Minibinder design against a DUF2690 domain-containing protein

The target is a DUF2690 domain-containing protein from Actinomycetes.

Target sequence: MTARRKCPTLDPDRRDRQLVELVKVRDPLKTLNRNRRGRYRFAVALASTVAAVTVTATATHAEGTSGGSNYYDGRDPTAPPACNANASQIATRPILDRTTGQQVASIQIFYSWSCGANWIRVTGNPYGGNTTKYIESSLGGWNSEWDPGYDSSYSMMVYAPGAAHINGYVYLFEPGINEWNWKAEGFFSL

Starting binder: MDERERLFEELFRAGKKLLEEQFEKIKKRFKKNGIDLTPSAENFIFRIFDKEFARFMRRGSKLL

This is the structural model for those sequences.
């Protein structure tokens, strides 16, 4: 079963003083720990954005969003020109149950040799609940997908040829659960 | 490469902790004003927060 993405994009004000400003360092954890005011501003920015988005987002919204300026950013790897036809799984990462720490599923990371693009596939989902998937490229592409509880579910693409980096994460939910109690999670950075 | 992934994980976990803390504060504000959020409303708020979390992760990861 292939997940499909349809979503309107939320576009909060980017000039807002509430945007978190981080000191440029090689270790973002040291920046967060050293800058308690920065952590507070992260939290305030999130709360302020939610308030603004709630007012403007009372309408129905689709499950996925995307961004980026490359042709492949946000496109389905199975759609023409079928980037998945010349692709390889280049990595895998565990999805771990949040309570037990045991691996319950996998993130498969793919690269299309013909398109220079990456995407991920969640496989082995044992819960039958929804999946959230996020992938981004150092070249600026990104997408976030929310999908029904398929055994396997894949993201849209990000353009990331050569030495470009990709990052991302996945949440797995039990059916009917309050989504604030997601059951398992995984992440990657390549 | 392993170092970058460790830093990304720490950013991910720190960001989630902040997100959960903000949601609890919002729930308390609604309750203080006589509004108990339904599970459906909480899930709606989760979807909004998840979008903003992704934005936070994009901005934070550029510092790695």
């Amino acid at each position: 079963m292939t997940a499909r993405r349809k979503c309107p994009t939320l576009d909060p004000d980017r000039r807002d003083r509430q945007l978190v400003e981080l000191v440029k360092v090689r270790d973002p954890l040291k920046t967060l720990n050293r800058n308690r005011r920065g952590r507070y501003r992260f939290a305030v920015a999130l709360a302020s954005t939610v308030a603004a988005v709630t007012v403007t987002a009372t309408a129905t919204h689709a499950e996925g969003t995307s961004g980026g300026s490359n042709y492949y950013d946000g496109r389905d790897p199975t759609a023409p020109p079928a980037c998945n036809a010349n692709a390889s799984q280049i990595a895998t990462r565990p999805i771990l149950d949040r309570t037990t720490g045991q691996q319950v599923a996998s993130i498969q990371i793919f690269y299309s040799w013909s398109c220079g693009a990456n995407w991920i596939r969640v496989t082995g989902n044992p819960y039958g609940g929804n999946t959230t998937k996020y992938i981004e490229s150092s070249l600026g592409g990104w997408n976030s997908e929310w999908d029904p509880g398929y055994d396997s579910s894949y993201s849209m693409m990000v353009y990331a040829p050569g030495a470009a980096h990709i990052n991302g994460y996945v949440y797995l939910f039990e059916p009917g659960i309050n989504e604030w109690n997601w059951k398992a999670e995984g992440f990657f950075s390549l | 490469m392993d170092e970058r992934e460790r830093l990304f994980e720490e950013l991910f976990r720190a960001g989630k902790k902040l997100l959960e803390e903000q949601f609890e504060k919002i729930k308390k504000r609604f309750k203080k004003n006589g509004i108990d959020l339904t599970p459906s409303a909480e899930n709606f708020i989760f979807r909004i927060f998840d979008k903003e979390f992704a934005r936070f992760m994009r901005r934070g990861s550029k510092l790695l």

No binder here has been made or assayed; all structures and binding effects are predictions.

Round 1 makes F8W and R29E in helix 1 of the binder. Phe8 lies against target Asn167, Gly168 and Phe187 to Ser189; Arg29 has no lasting contact. If tested, the pair should come out ahead of the starting design, and it becomes the running best. The pose shifts, and Trp8 hydrogen-bonds to the backbone of target Gly168 and Phe188. Its indole offers a donor that phenylalanine lacks, a plausible benefit, though the non-contacting Glu29 may contribute.

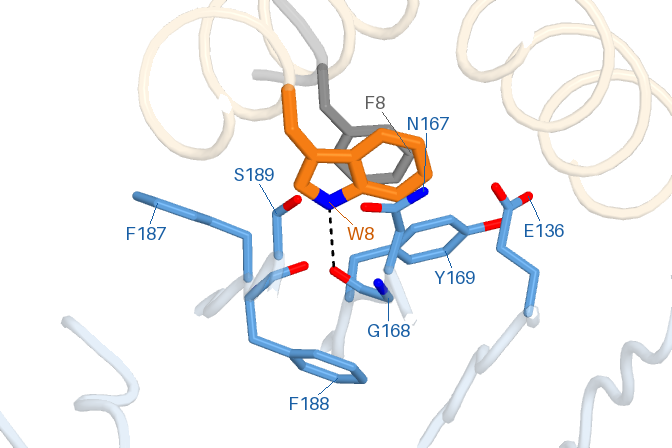
F8W beside target Asn167, Gly168 and Phe188, with the old side chain gray, the new one orange and target residues blue. In every panel, a dashed line is a polar contact in that particular model; the text goes by what most predictions agree on, which may be fewer bonds.

Round 2 tries K16D and I26L in helix 1. Lys16 rests on target Tyr171 and Trp182, and Ile26 on target Val50. The predicted binding outcome, relative to the running best, is a large loss. No reliable pose emerges. A short, acidic side chain may suit these rings and the nearby target Glu185 poorly.

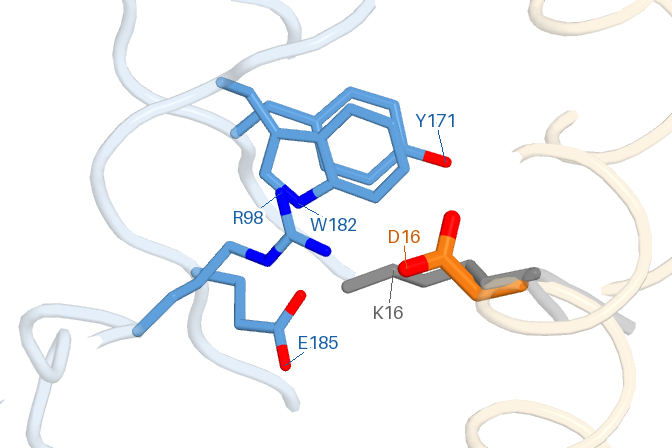
K16D laid onto the earlier pose, with target Tyr171, Trp182 and Glu185.

Round 3 makes E42D and S61E in helix 2. Glu42 hydrogen-bonds to target Asn178 and, through backbone, Trp180; Ser61 bonds to target Glu136. Should both be made, recognition of the target is expected to deteriorate sharply. Asp42 loses its bonds, Glu61 switches to target Asn167, and binder Trp8 loses its bond to target Gly168. Shorter reach at 42 or repulsion from target Glu136 could be responsible.

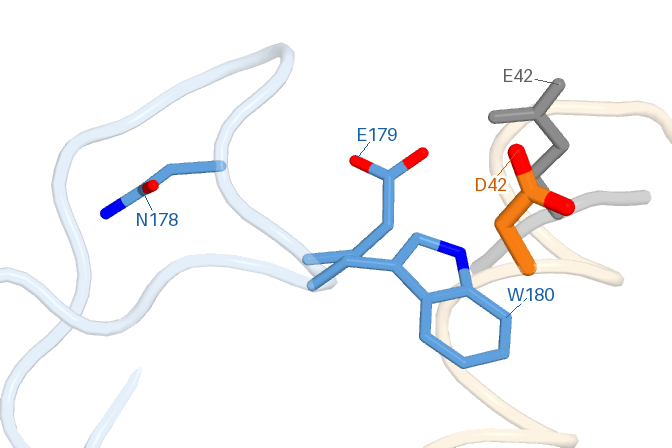
E42D with target Asn178, Glu179 and Trp180.

Round 4 pairs L19M in helix 1 with P39L in helix 2. Leu19 touches target Trp180; Pro39 has no stable partner. Predicted binding outlook: likely positive, and both mutations join the running best. Met19 keeps Trp180, Leu39 reaches target Asn178, and binder Asn43 gains a bond to the backbone of target Ile177. A closer fit to this loop may explain the gain, though neither mutation is tested alone.

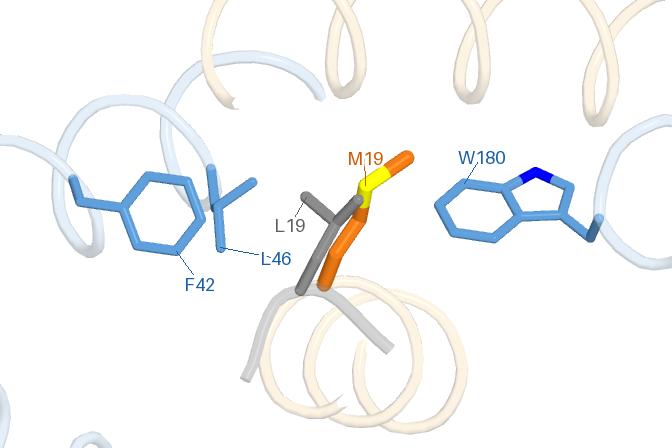
L19M with target Phe42, Leu46 and Trp180.

Round 5 tries R13H and D50E, one in each helix. Arg13 forms a salt bridge with target Glu185, and Asp50 hydrogen-bonds to target Tyr171. All told, the variant is predicted to bind more weakly than the running best. His13 only grazes Glu185, Glu50 bonds to target Thr132 instead, and binder Lys16 leaves Tyr171. Both the charge pair and the bonds around that tyrosine may matter.

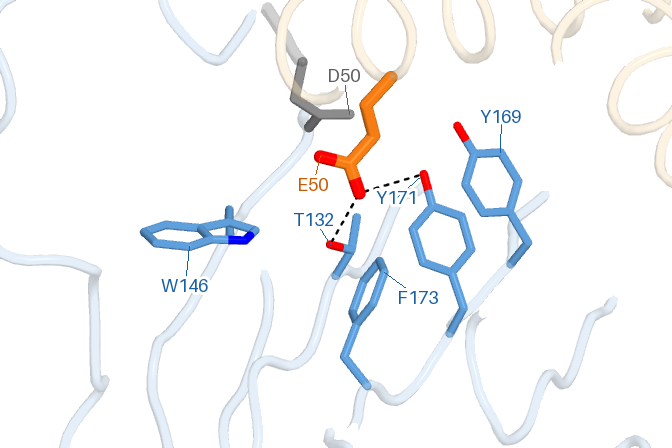
D50E with target Thr132, Tyr169 and Tyr171.

Round 6 makes L18D in helix 1 and I48A in helix 2. Leu18 touches target Phe42, and Ile48 target Thr49. Should these be adopted, the target is expected to be held about as tightly as by the running best, which stays. Ala48 loses contact, while Asp18 forms a salt bridge with target Arg26, perhaps offsetting the lost packing.

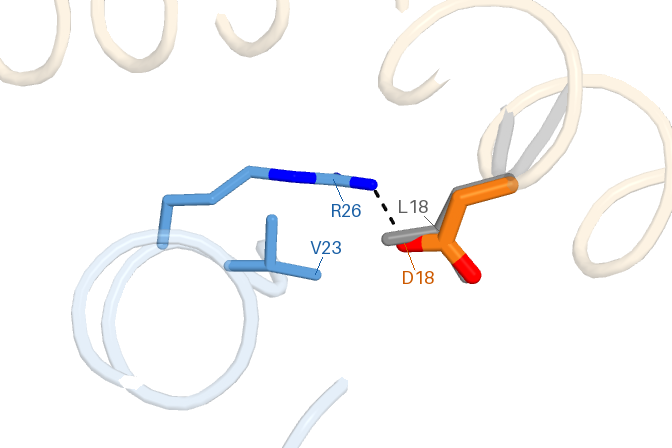
L18D with target Val23 and Arg26, the old binder laid onto the new pose.

Round 7 tests L7F and L18V in helix 1. Leu7 has no regular partner, while Leu18 meets target Phe42. The pair should come out level with the running best in predicted binding and is not kept. Phe7 finds no partner and Val18 only brushes the target, again suggesting that packing at 18 is dispensable.

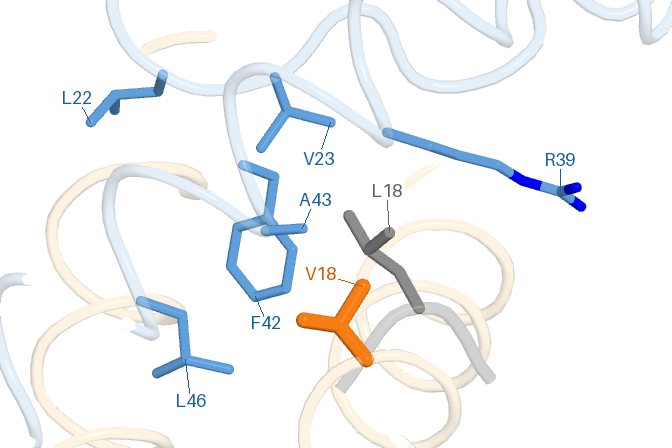
L18V with target Arg39, Phe42 and Ala43.

Round 8 makes E10H and F46V. Glu10 in helix 1 skims target Pro28; Phe46 in helix 2 nestles among target Tyr171, Phe173, Glu179, Trp180 and Trp182. The computed binding outcome against the running best is a loss. His10 makes no lasting contact. Val46 picks up target Trp146 and Asn178 but leaves Tyr171, Phe173 and Trp182, probably because it cannot fill this aromatic pocket.

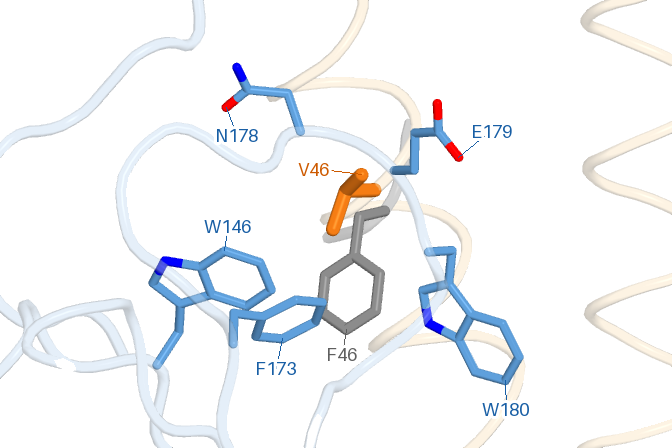
F46V with target Trp146, Phe173 and Trp180, the old binder laid onto the new pose.

Round 9 tries E42N and K51E in helix 2. Glu42 bonds to target Asn178 and Trp180, while Lys51 has no steady contact. With both made, predicted recognition continues essentially unaltered, and the running best stands. Asn42 preserves the bonds despite being as short as aspartate. Length alone therefore seems not to explain round 3, and a charge here appears unnecessary.

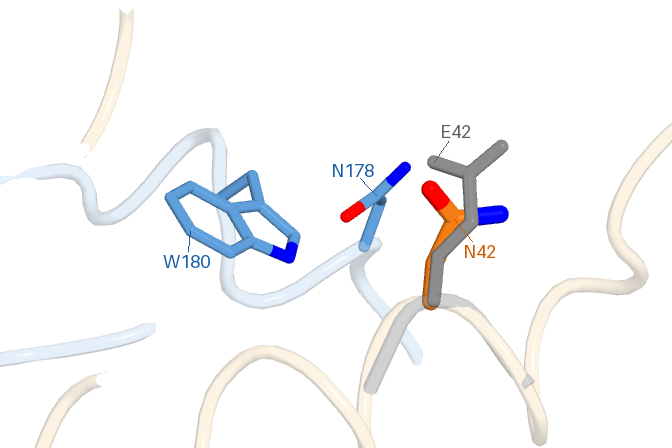
E42N with target Asn178 and Trp180, the old binder laid onto the new pose.

Round 10 makes A54L and F56W in helix 2. Ala54 sits against target Tyr134, and Phe56 against target Leu32. Predicted binding outlook: strongly negative beside the running best. Leu54 still meets Tyr134, but Trp56 moves to target Leu22, and binder Glu5 loses its packing on target Arg93 and Phe187. Added bulk at either site may push the binder out of register.

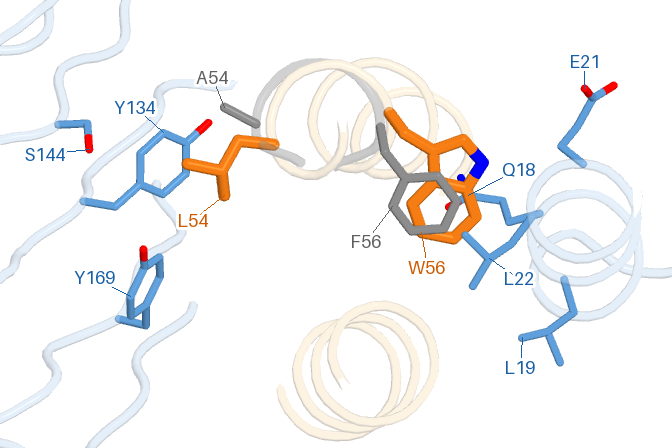
A54L and F56W with target Leu22 and Tyr134, the old binder laid onto the new pose.

Round 11 tests F46L and E52D in helix 2. Phe46 occupies the target's aromatic pocket, and Glu52 grazes target Phe42. All told, the variant is predicted to bind far more weakly than the running best. Asp52 loses contact, and Leu46 retains only target Glu179 and Trp180. As with valine, an aliphatic side chain seems a poor substitute for the ring.

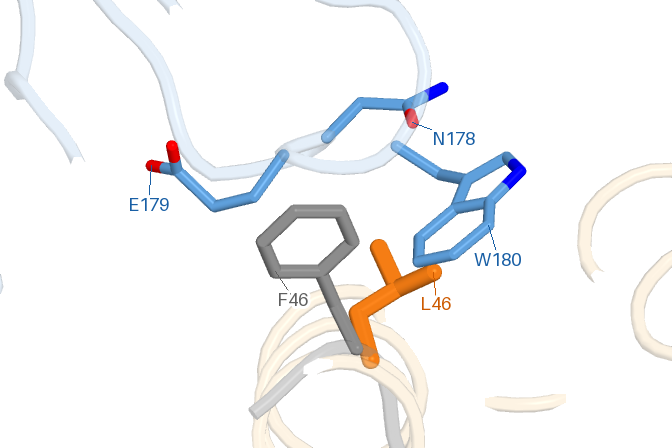
F46L with target Asn178, Glu179 and Trp180, the old binder laid onto the new pose.

Round 12 makes S40A and A41E in helix 2. Ser40 lightly touches target Ala57 and Thr58; Ala41 has no consistent partner. Should these be adopted, the modelled hold on the target is weaker than the running best's. Ala40 loses contact, and Glu41 meets target Val50 as binder Phe30 leaves it. A carboxylate is probably a poor neighbor for this hydrophobic surface.

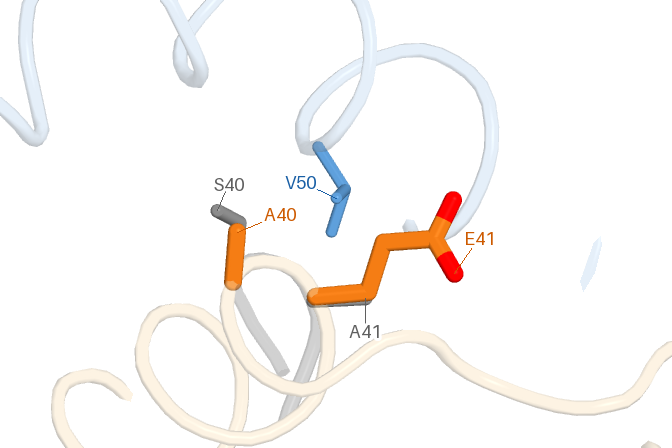
S40A and A41E with target Val50, the old binder laid onto the new pose.

Round 13 tries N33M in helix 1 and I45M in helix 2. Asn33 does not engage the target, and Ile45 just reaches target Trp180. If tested, the pair should come out about level with the running best, so it is set aside. Met33 stays free and Met45 settles on target Val50, a contact that apparently adds little.

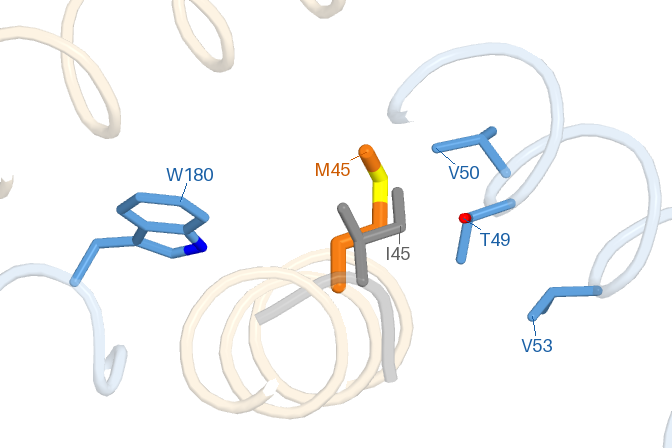
I45M with target Val50 and Trp180.

Round 14 makes G15W and K16E in helix 1. Gly15 has no stable contact; Lys16 hydrogen-bonds to target Tyr171 and lies against it and Trp182. The predicted binding outcome against the running best is a large loss. Glu16 keeps those contacts but brings negative charge close to target Glu185. Repulsion is a likely cause, although bulky Trp15, which finds no partner, may also disturb the pose.

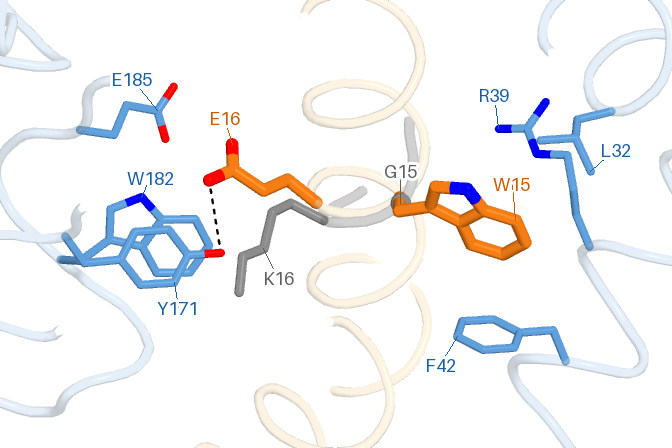
G15W and K16E with target Tyr171, Trp182 and Glu185.

Round 15 tests F49L and K51R in helix 2. Phe49 spans target Leu46 and Trp180, while Lys51 is unengaged. With both made, recognition is expected to deteriorate from the running best. Leu49 keeps only Trp180, Arg51 skims target Thr65, and binder Lys16 leaves target Tyr171. The shifted pose and thinner packing may account for the loss.

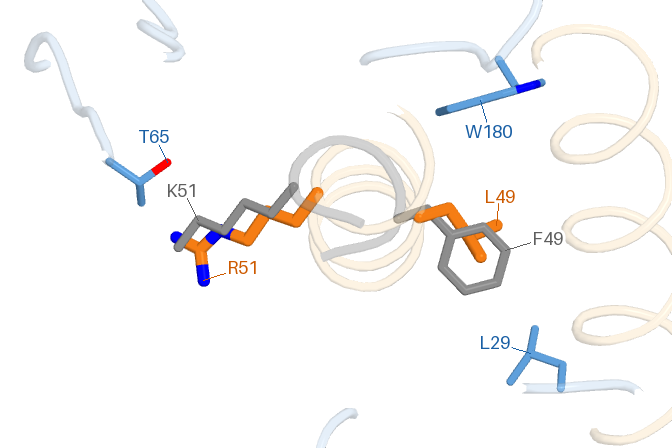
F49L and K51R with target Thr65 and Trp180, the old binder laid onto the new pose.

Round 16 makes R4V and K16G in helix 1. Arg4 lies on target His165, and Lys16 on target Tyr171 and Trp182. Predicted binding outlook: strongly negative relative to the running best. No dependable pose is found, so contacts cannot explain the result. Glycine removes the side chain and tends to destabilize helices, but Val4 may share the blame.

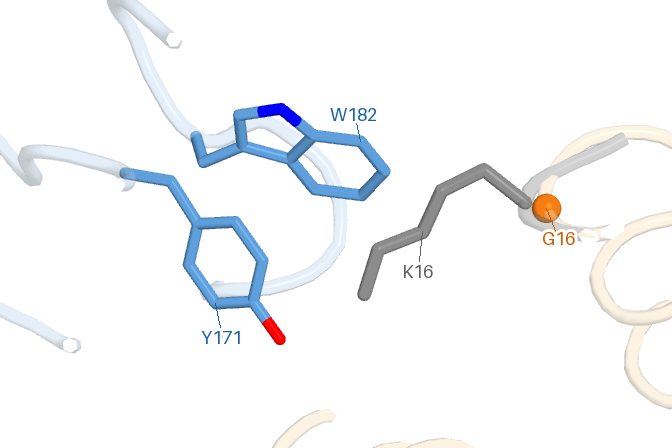
K16G laid onto the earlier pose, with target Tyr171 and Trp182.

Round 17 tries F49I and R59W in helix 2. Phe49 touches target Leu46 and Trp180; Arg59 has no lasting partner. All told, the variant is predicted to bind much like the running best, which is retained. Trp59 reaches target Leu32. Unlike leucine, Ile49 keeps both partners, suggesting that spanning them matters more than having a ring.

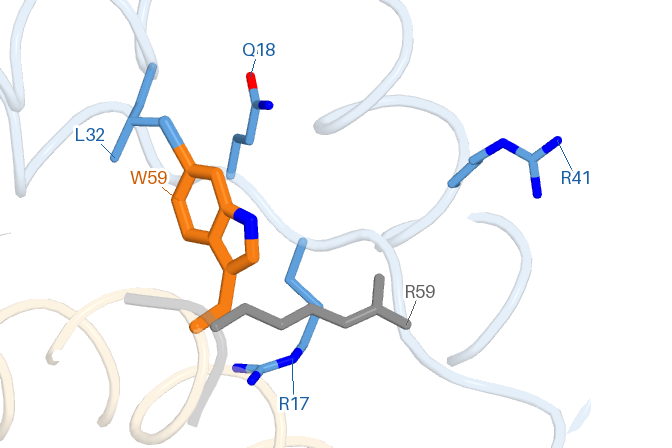
R59W with target Arg17, Gln18, Leu32 and Arg41.

The overall best is the round 4 design, carrying F8W, L19M, R29E and P39L. It has a confidently modelled interface and is predicted to bind far better than the start.

Final binder: MDERERLWEELFRAGKKLMEEQFEKIKKEFKKNGIDLTLSAENFIFRIFDKEFARFMRRGSKLL

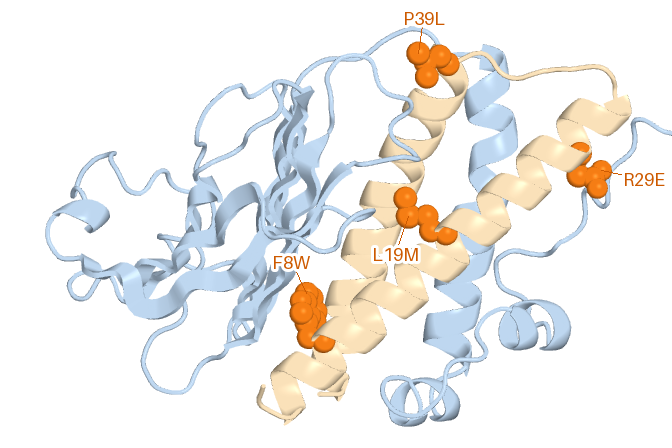
The final complex, with the target pale blue, the binder pale orange and side chains that differ from the start as orange spheres.

The predictions favor a binder that covers the target's aromatic strands and its loop around Trp180, though paired mutations make each assignment an inference. On binder helix 1, they favor tryptophan at 8 to bond with the target backbone, arginine at 13 facing target Glu185, and lysine at 16 across target Tyr171 and Trp182. Methionine at 19 and leucine at 39 suit the loop.

On helix 2, they favor phenylalanine at 46 in the aromatic pocket, glutamate or asparagine at 42 bonding to target Asn178, a hydrophobe at 49 spanning target Leu46 and Trp180, and aspartate at 50 bonding to target Tyr171. Binder positions 7, 18, 33, 45, 48 and 59 appear tolerant. The changes to avoid, on these predictions, are acids or glycine at 16, smaller aliphatic residues at 46, added bulk at 54 and 56 together, and probably glutamate at 41 or 61.